Designing a helical minibinder against a beta-lactamase family protein

A tyrosine projects from one helix of the binding site, offering a broad ring to lean on and a hydroxyl group for hydrogen bonding. Beside it lies a leucine-rich surface with arginines at its edges. This site belongs to the target, a beta-lactamase enzyme family protein from Thermosyntropha lipolytica.

Target sequence, possibly a single domain: MISPSENMQGIMMIGFFIRPVLPRLYTLAVLLEQAGSGRIGLDEDYVLRAEDKYVQGTRVEGSGILKGMKPGKIYSYRELAYLMITASDNVAANIILDRIGFPIVNKNMLKYYFL

Starting binder sequence: ESRPARRDRLFSLVRRFFAKMRQYAENNRRYFAARRAGDRAEADRAFREIKRLNRELDSLEGQIDQVAEEGRQELLRRQ

Co-folded model of the target and the binder:
Amino acid sequence: MISPSENMQGIMMIGFFIRPVLPRLYTLAVLLEQAGSGRIGLDEDYVLRAEDKYVQGTRVEGSGILKGMKPGKIYSYRELAYLMITASDNVAANIILDRIGFPIVNKNMLKYYFL
Amino acid sequence: ESRPARRDRLFSLVRRFFAKMRQYAENNRRYFAARRAGDRAEADRAFREIKRLNRELDSLEGQIDQVAEEGRQELLRRQ
């Protein structure tokens, strides 16, 4: 008996891997959840730092606008999240991941969104 | 469409996407619990929900991709 359930379980188990957009969207979803619970404010300001342009000594590359902006510019987490998704901004993504606790996001994804 | 409005629409779509992902996970658990109990009618109900949710997730993902692309194009025009 190959049932639709066995195929559906396989689809759910690999759903994370077949929806490539999910890692970016999960980061946003966790931010929005923490904002809804009052743990952070979407309008909370973040002051861009020079060190935000590097990860472990390597300059952040790729898409986005923040890598070219002057340290000291101010962004809300609401705007950082928008840039993360629309511009694929890796500087914005890293700022958000740090704010929401990256290991917590991974646990939440496994516990609440994919399992 | 203004940038704040596009942002709000994007966030709304993502909230809806993960609300459905949670329903998907719950119906997956529901399905396997029904199978263990020998409850075919309940398993069939959960399976139908899983199929519906997959279609809705595909649609929401497409809408998210479209909004994100519109936002990217606007950012490039301002460069």

The binder has 79 residues and two helices. Its first helix runs past that tyrosine, target Y82, and lays F11, F17 and F18 on the target's leucines. Its second brings D58 and E61 to target R19, which sits in a loop. Every structure and binding effect described here comes from computation, and none has been measured.

Trial 1. R7I, near the start of the first helix, is predicted to boost binding. The original arginine lies against target R78 and Y82, placing its positive charge close to that of R78. Isoleucine keeps both contacts, so the gain probably comes from removing the repulsion. Binder R6 and E74 also gain hydrogen bonds to target Y82, and binder F11 reaches target L42. R7I is carried forward.

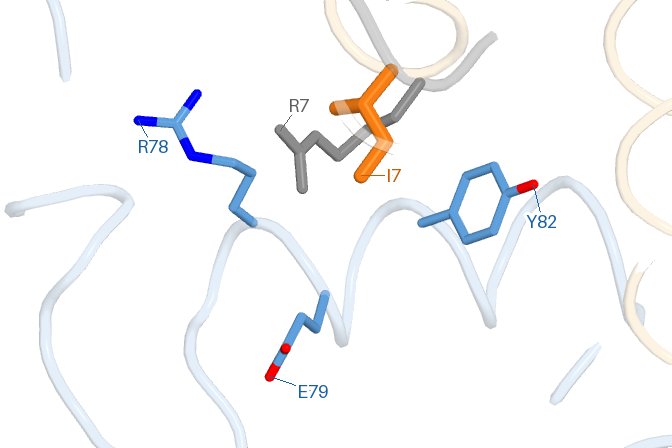
R7I beside target R78, E79 and Y82, with the old side chain in gray, the new one in orange and target residues in blue. The close-ups each come from a single predicted structure, whose polar contacts are dashed; the text goes by what most predictions agree on, which may be fewer bonds.

Trial 2. R6Y/L57F/E74K greatly reduces predicted binding. In the best design so far, binder R6 and E74 hydrogen-bond to target Y82, while binder L57 rests against target R19. The variant cannot be placed reliably on the target, so its contacts are unknown. Disturbing the tyrosine's polar partners may matter, but no single mutation can be blamed.

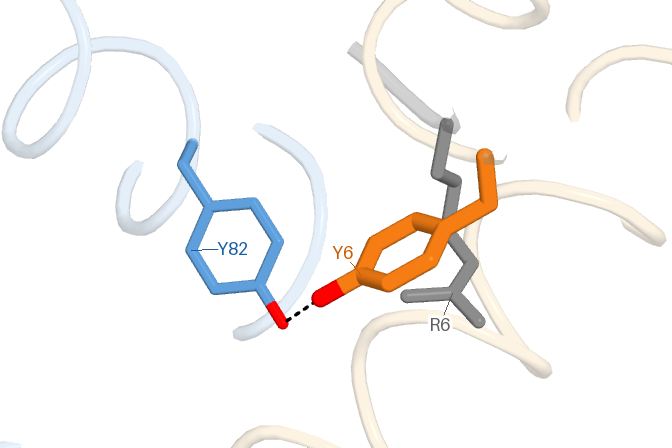
R6Y shown with target Y82.

Trial 3. With K51E, in the second helix, predicted binding is essentially unchanged. Neither lysine nor glutamate makes lasting contact with the target, which probably explains why reversing the charge matters so little. The mutation is not kept.

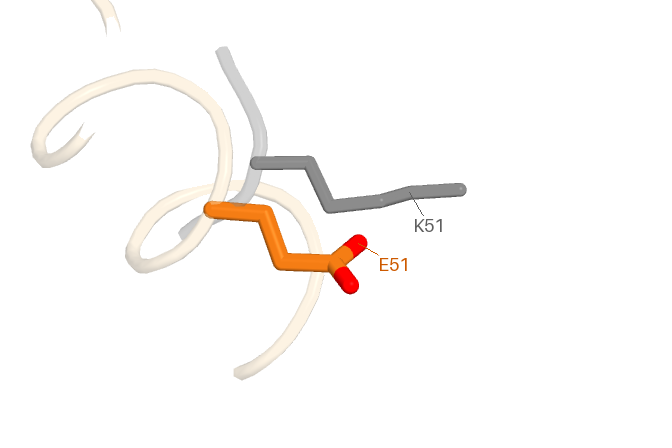
K51E, with no target residue near enough to be drawn.

Trial 4. Y24F/E61G/L75F makes the modelled interaction much weaker. Glycine gives up binder E61's salt bridge to target R19 and its contact with target V21. Binder F75 trades target L83 for G64 and I65, while position 24 loses an already faint contact. The binder shifts, and its N54 stops hydrogen-bonding to target R19. Losing the hold on that arginine is a plausible cause, and glycine may also loosen the helix.

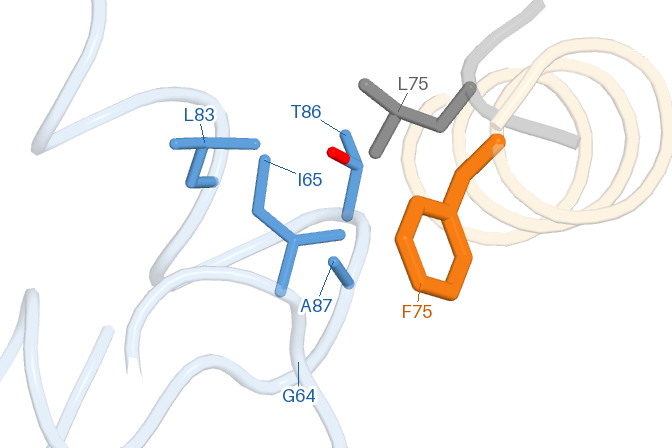
L75F among target G64, I65, L83, T86 and A87.

Trial 5. L10V/R15N/E74K is predicted to be very harmful. Valine still meets target I85, but the short asparagine only grazes target L32, where binder R15 had rested. Lysine at position 74 loses the hydrogen bond to target Y82. E74K also appears in trial 2, which makes it a suspect, although it has companions both times.

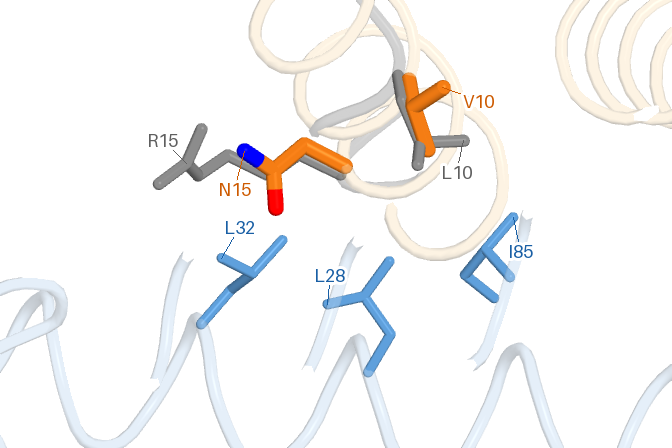
L10V and R15N with target L28, L32 and I85.

Trial 6. F18M, in the first helix, is predicted to be harmless. Methionine keeps the ring's contacts with target L22, L25, Y26 and A29, though not those with M8 and I11. Binder M21 settles against target L22, while binder F11 and V14 lose some packing. A long, flexible hydrophobic side chain seems an adequate substitute, but it offers no advantage, and F18 stays.

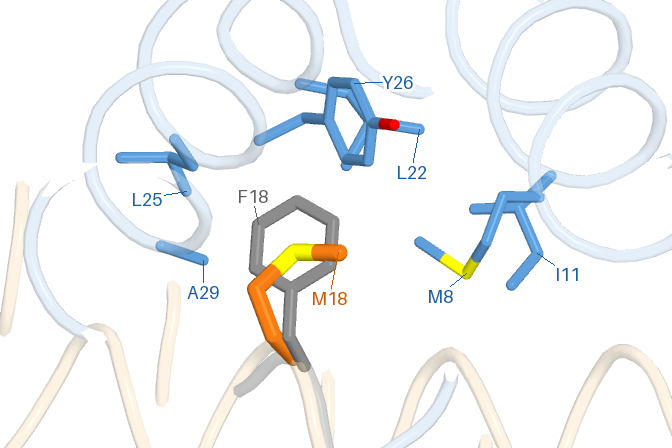
F18M with target M8, I11, L22, L25, Y26 and A29.

Trial 7. R3L/V14Y/Y24F is predicted to diminish binding. Leucine touches target Y82 as binder R3 did. Binder V14 had fitted against target L28 and A29, whereas tyrosine spreads over L25, L28 and I85. Binder F24 now meets target F16, F17 and R19. The binder moves, separating its L10 from target I85 and breaking the hydrogen bond from its R6 to target Y82. The tyrosine may be too bulky for position 14, although its effect is not isolated.

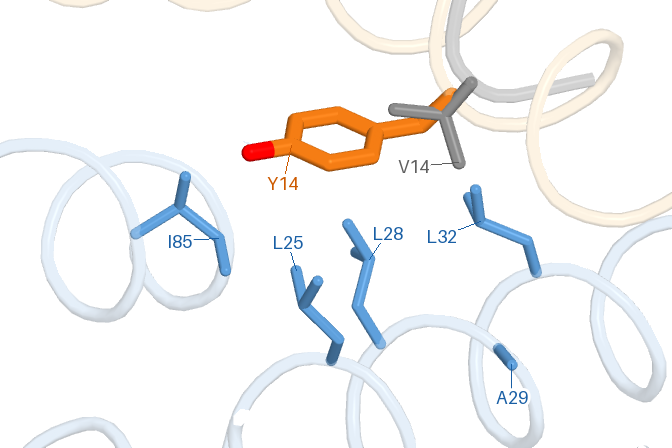
V14Y with target L25, L28, A29, L32 and I85.

Trial 8. With F11I/F18V/A19K, the modelled interaction gets weaker. Isoleucine at binder position 11 loses target L28 and A81. Valine at position 18 keeps only target A29 from the ring's broad footprint, finding E33 and F114 as the binder shifts. Binder position 19 stays out of contact. Shrinking both aromatic side chains probably leaves the hydrophobic surface poorly covered.

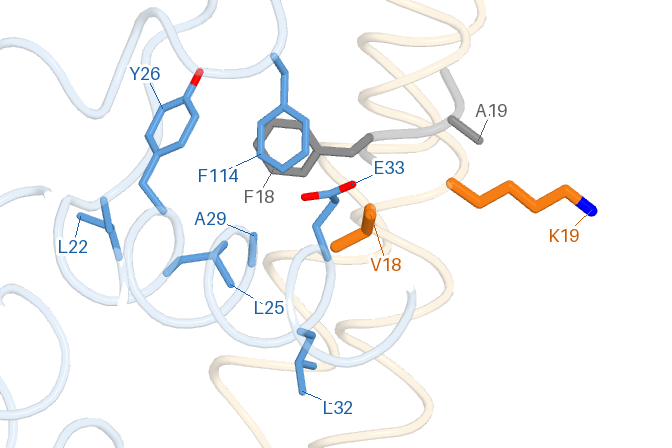
F18V and A19K with target residues including L22, L25, A29, E33 and F114.

Trial 9. F11W/E61A/E74F sharply reduces predicted binding. Beforehand, binder F11 nestles among target L28, L32, L42, R78 and A81, while binder E61 and E74 engage target R19 and Y82 respectively. No dependable bound arrangement emerges for the variant. Tryptophan may overfill the pocket, and alanine and phenylalanine cannot replace the glutamates' polar bonds, but these effects cannot be separated.

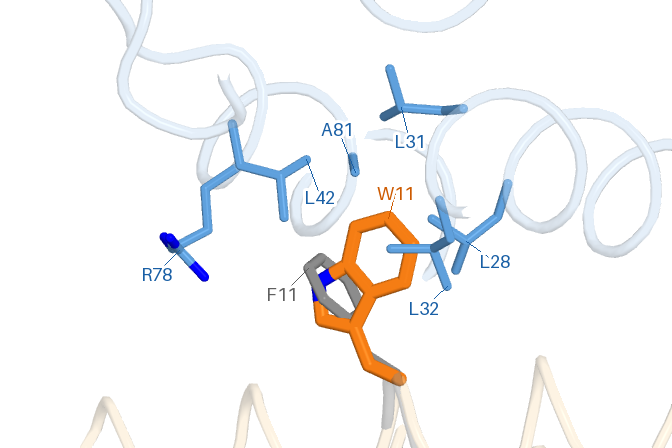
F11W laid onto the earlier design's pose, with target L28, L31, L32, L42, R78 and A81.

Trial 10. F11I on its own is predicted to be harmful. Of the pocket around the phenylalanine, isoleucine retains only target L32, and a new salt bridge between binder D8 and target R78 does not make up the difference. This isolates one mutation from trial 8 and suggests that hydrophobicity alone is insufficient here, since a short, branched side chain lacks the ring's reach.

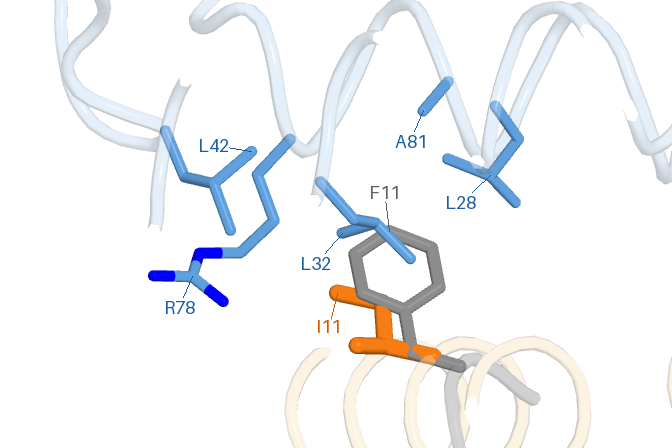
F11I with target L28, L32, L42, R78 and A81.

Trial 11. With A33E/G71A/L75R, predicted binding is improved. Binder L75 had touched target L83 and A87. Arginine instead lies along I65 and A87 and hydrogen-bonds to both the backbone and side chain of target T86. Alanine at position 71 packs against target Y82 and T86, which glycine merely brushed, while binder E33 makes no lasting contact. The binder shifts, bringing its Y24 onto target I11 and its A68 onto target T86, and giving up the bond from its E74 to target Y82. The closer fit around T86 is the likely benefit, though no mutation earns the credit alone. All three are carried forward.

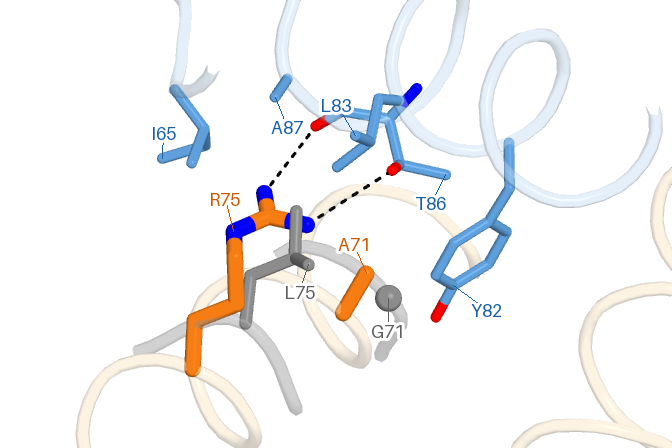
L75R and G71A with target I65, Y82, L83, T86 and A87.

Trial 12. I64P, within the second helix, is predicted to diminish binding severely. Proline still touches target L25, as isoleucine did, but the binder shifts and loses contacts with target Y82, I11 and V21. Proline cannot donate the backbone hydrogen bond that a helix needs, so a distorted helix is the likely source of these scattered losses.

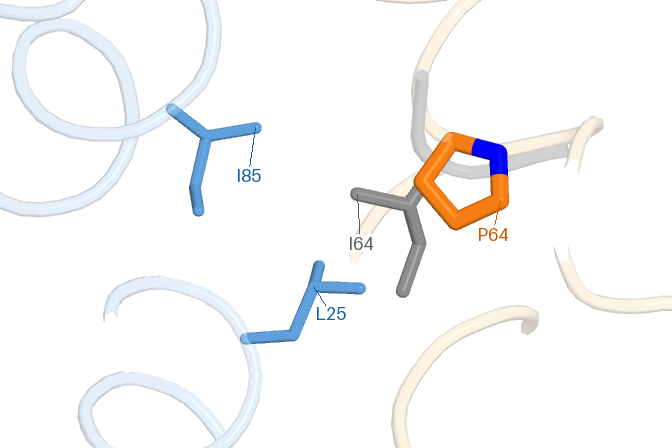
I64P beside target L25 and I85.

Trial 13. K51Y/D58E/E61W weakens the modelled interaction. Binder positions 58 and 61 both lose their salt bridges to target R19, and position 51 remains out of contact. Tryptophan spreads across target F16, R19, V21, L22 and L25, but the binder shifts, with its own F17 leaving target L25 and its F18 leaving L22. The added packing apparently cannot repay the lost charge pairing and the displaced contacts.

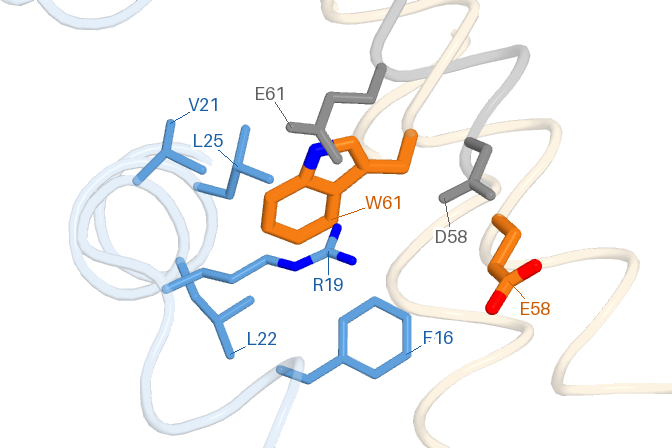
E61W and D58E with target F16, R19, V21, L22 and L25.

Trial 14. M21L, in the first helix, leaves predicted binding about the same. Both side chains only skim target L22, so this exchange of similar hydrophobic residues probably alters little. The binder keeps M21.

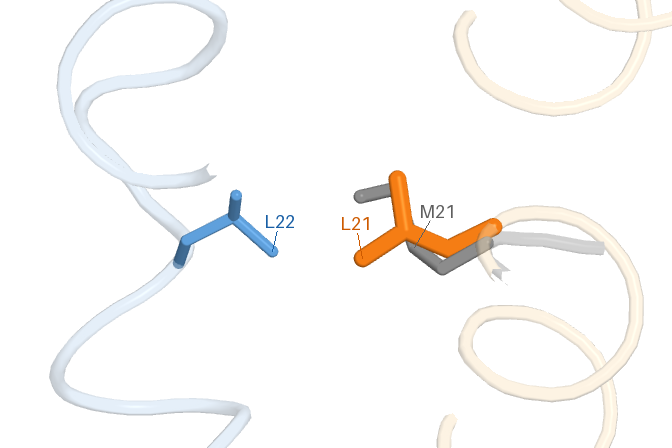
M21L next to target L22.

Trial 15. F32L, late in the first helix, is predicted to be harmless. Phenylalanine rests on target G10, whereas leucine has no stable partner, which suggests that this peripheral contact is dispensable. The mutation is not adopted.

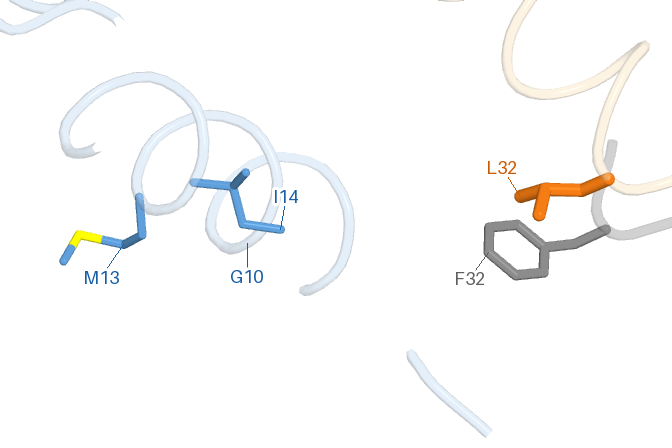
F32L with target G10, M13 and I14.

Trial 16. With Y31M, one position earlier, the modelled interaction is about as strong as before. Neither residue engages the target consistently, so the ring appears to add little to the interface. The best design so far stands.

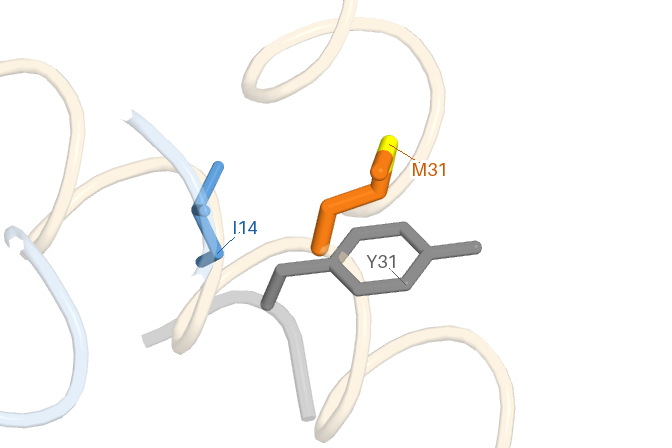
Y31M shown with target I14.

Trial 17. S59E, in the second helix, has no appreciable effect on predicted binding. Although it neighbours binder D58, position 59 makes no regular target contact as either serine or glutamate. Binder Y24 parts from target I11 at no evident cost. Serine is retained.

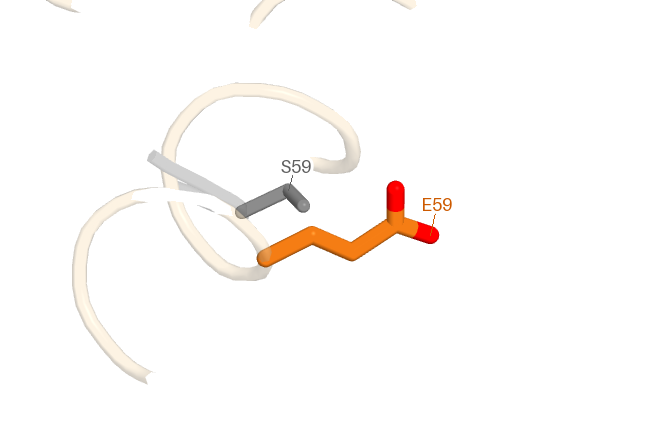
S59E, with no target residue within drawing distance.

Trial 18. A68Y, further along the second helix, reduces predicted binding. Tyrosine touches target T86 just as alanine did, but binder R75 loses its hydrogen bond to that threonine's side chain. Binder L10 gains a contact with target L28, without rescuing the variant. The large ring probably crowds a spot that suits a methyl group.

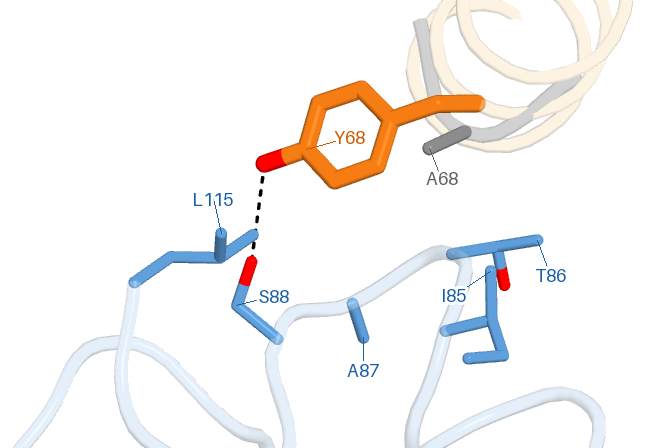
A68Y with target I85, T86, A87, S88 and L115.

Trial 19. R29N, in the first helix, leaves predicted binding practically unchanged. Arginine has no lasting target contact, and asparagine only brushes target P4. Binder Y24 again leaves target I11, supporting the view that this contact is minor. The mutation is not kept.

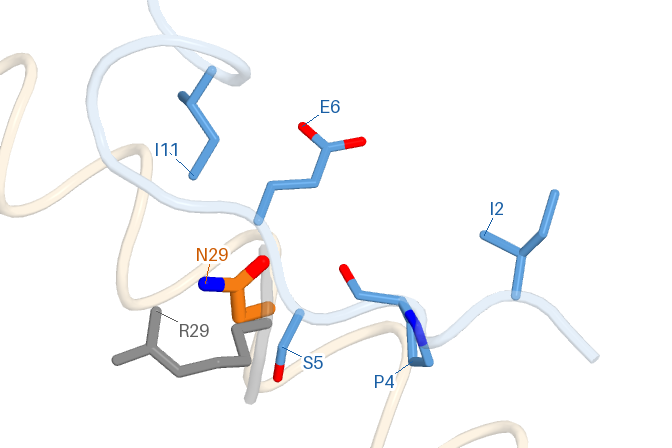
R29N with target I2, P4, S5, E6 and I11.

The best design overall comes from trial 11. It carries R7I/A33E/G71A/L75R, its predicted binding is greatly improved over the start, and its interface is modelled with confidence.

Final binder sequence: ESRPARIDRLFSLVRRFFAKMRQYAENNRRYFEARRAGDRAEADRAFREIKRLNRELDSLEGQIDQVAEEARQERLRRQ

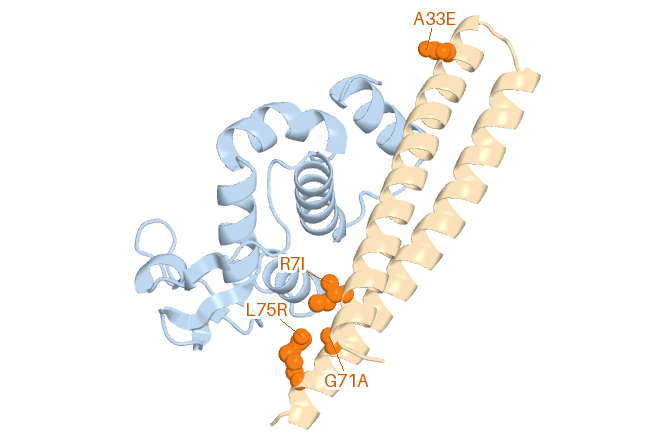
The whole final complex, with the target in pale blue, the binder in pale orange and side chains that differ from the start as orange spheres.

For this target, the predictions favor a hydrophobic binder face covering target L22, L25, L28 and L32. Binder position 11 prefers phenylalanine to isoleucine, while position 18 accepts phenylalanine or methionine, and binder V14, F17 and I64 complete the face. Position 7, beside target R78 and Y82, does better with an uncharged hydrophobic side chain than with arginine.

Around that core, the favored design matches polar groups. Binder N54, D58 and E61 hold target R19, binder R6 hydrogen-bonds to target Y82, and binder R75 bonds to target T86, with small alanines at positions 68 and 71 fitting alongside. Support for the polar contacts comes from modelled structures and combined mutations, so their individual worth is less certain. Binder positions 21, 29, 31, 32, 51 and 59 tolerate the substitutions tried.

The predictions argue against proline at position 64, a bulky ring at 68 and a positive charge next to target R78. More tentatively, they also discourage enlarging binder V14 or replacing binder E61 or E74.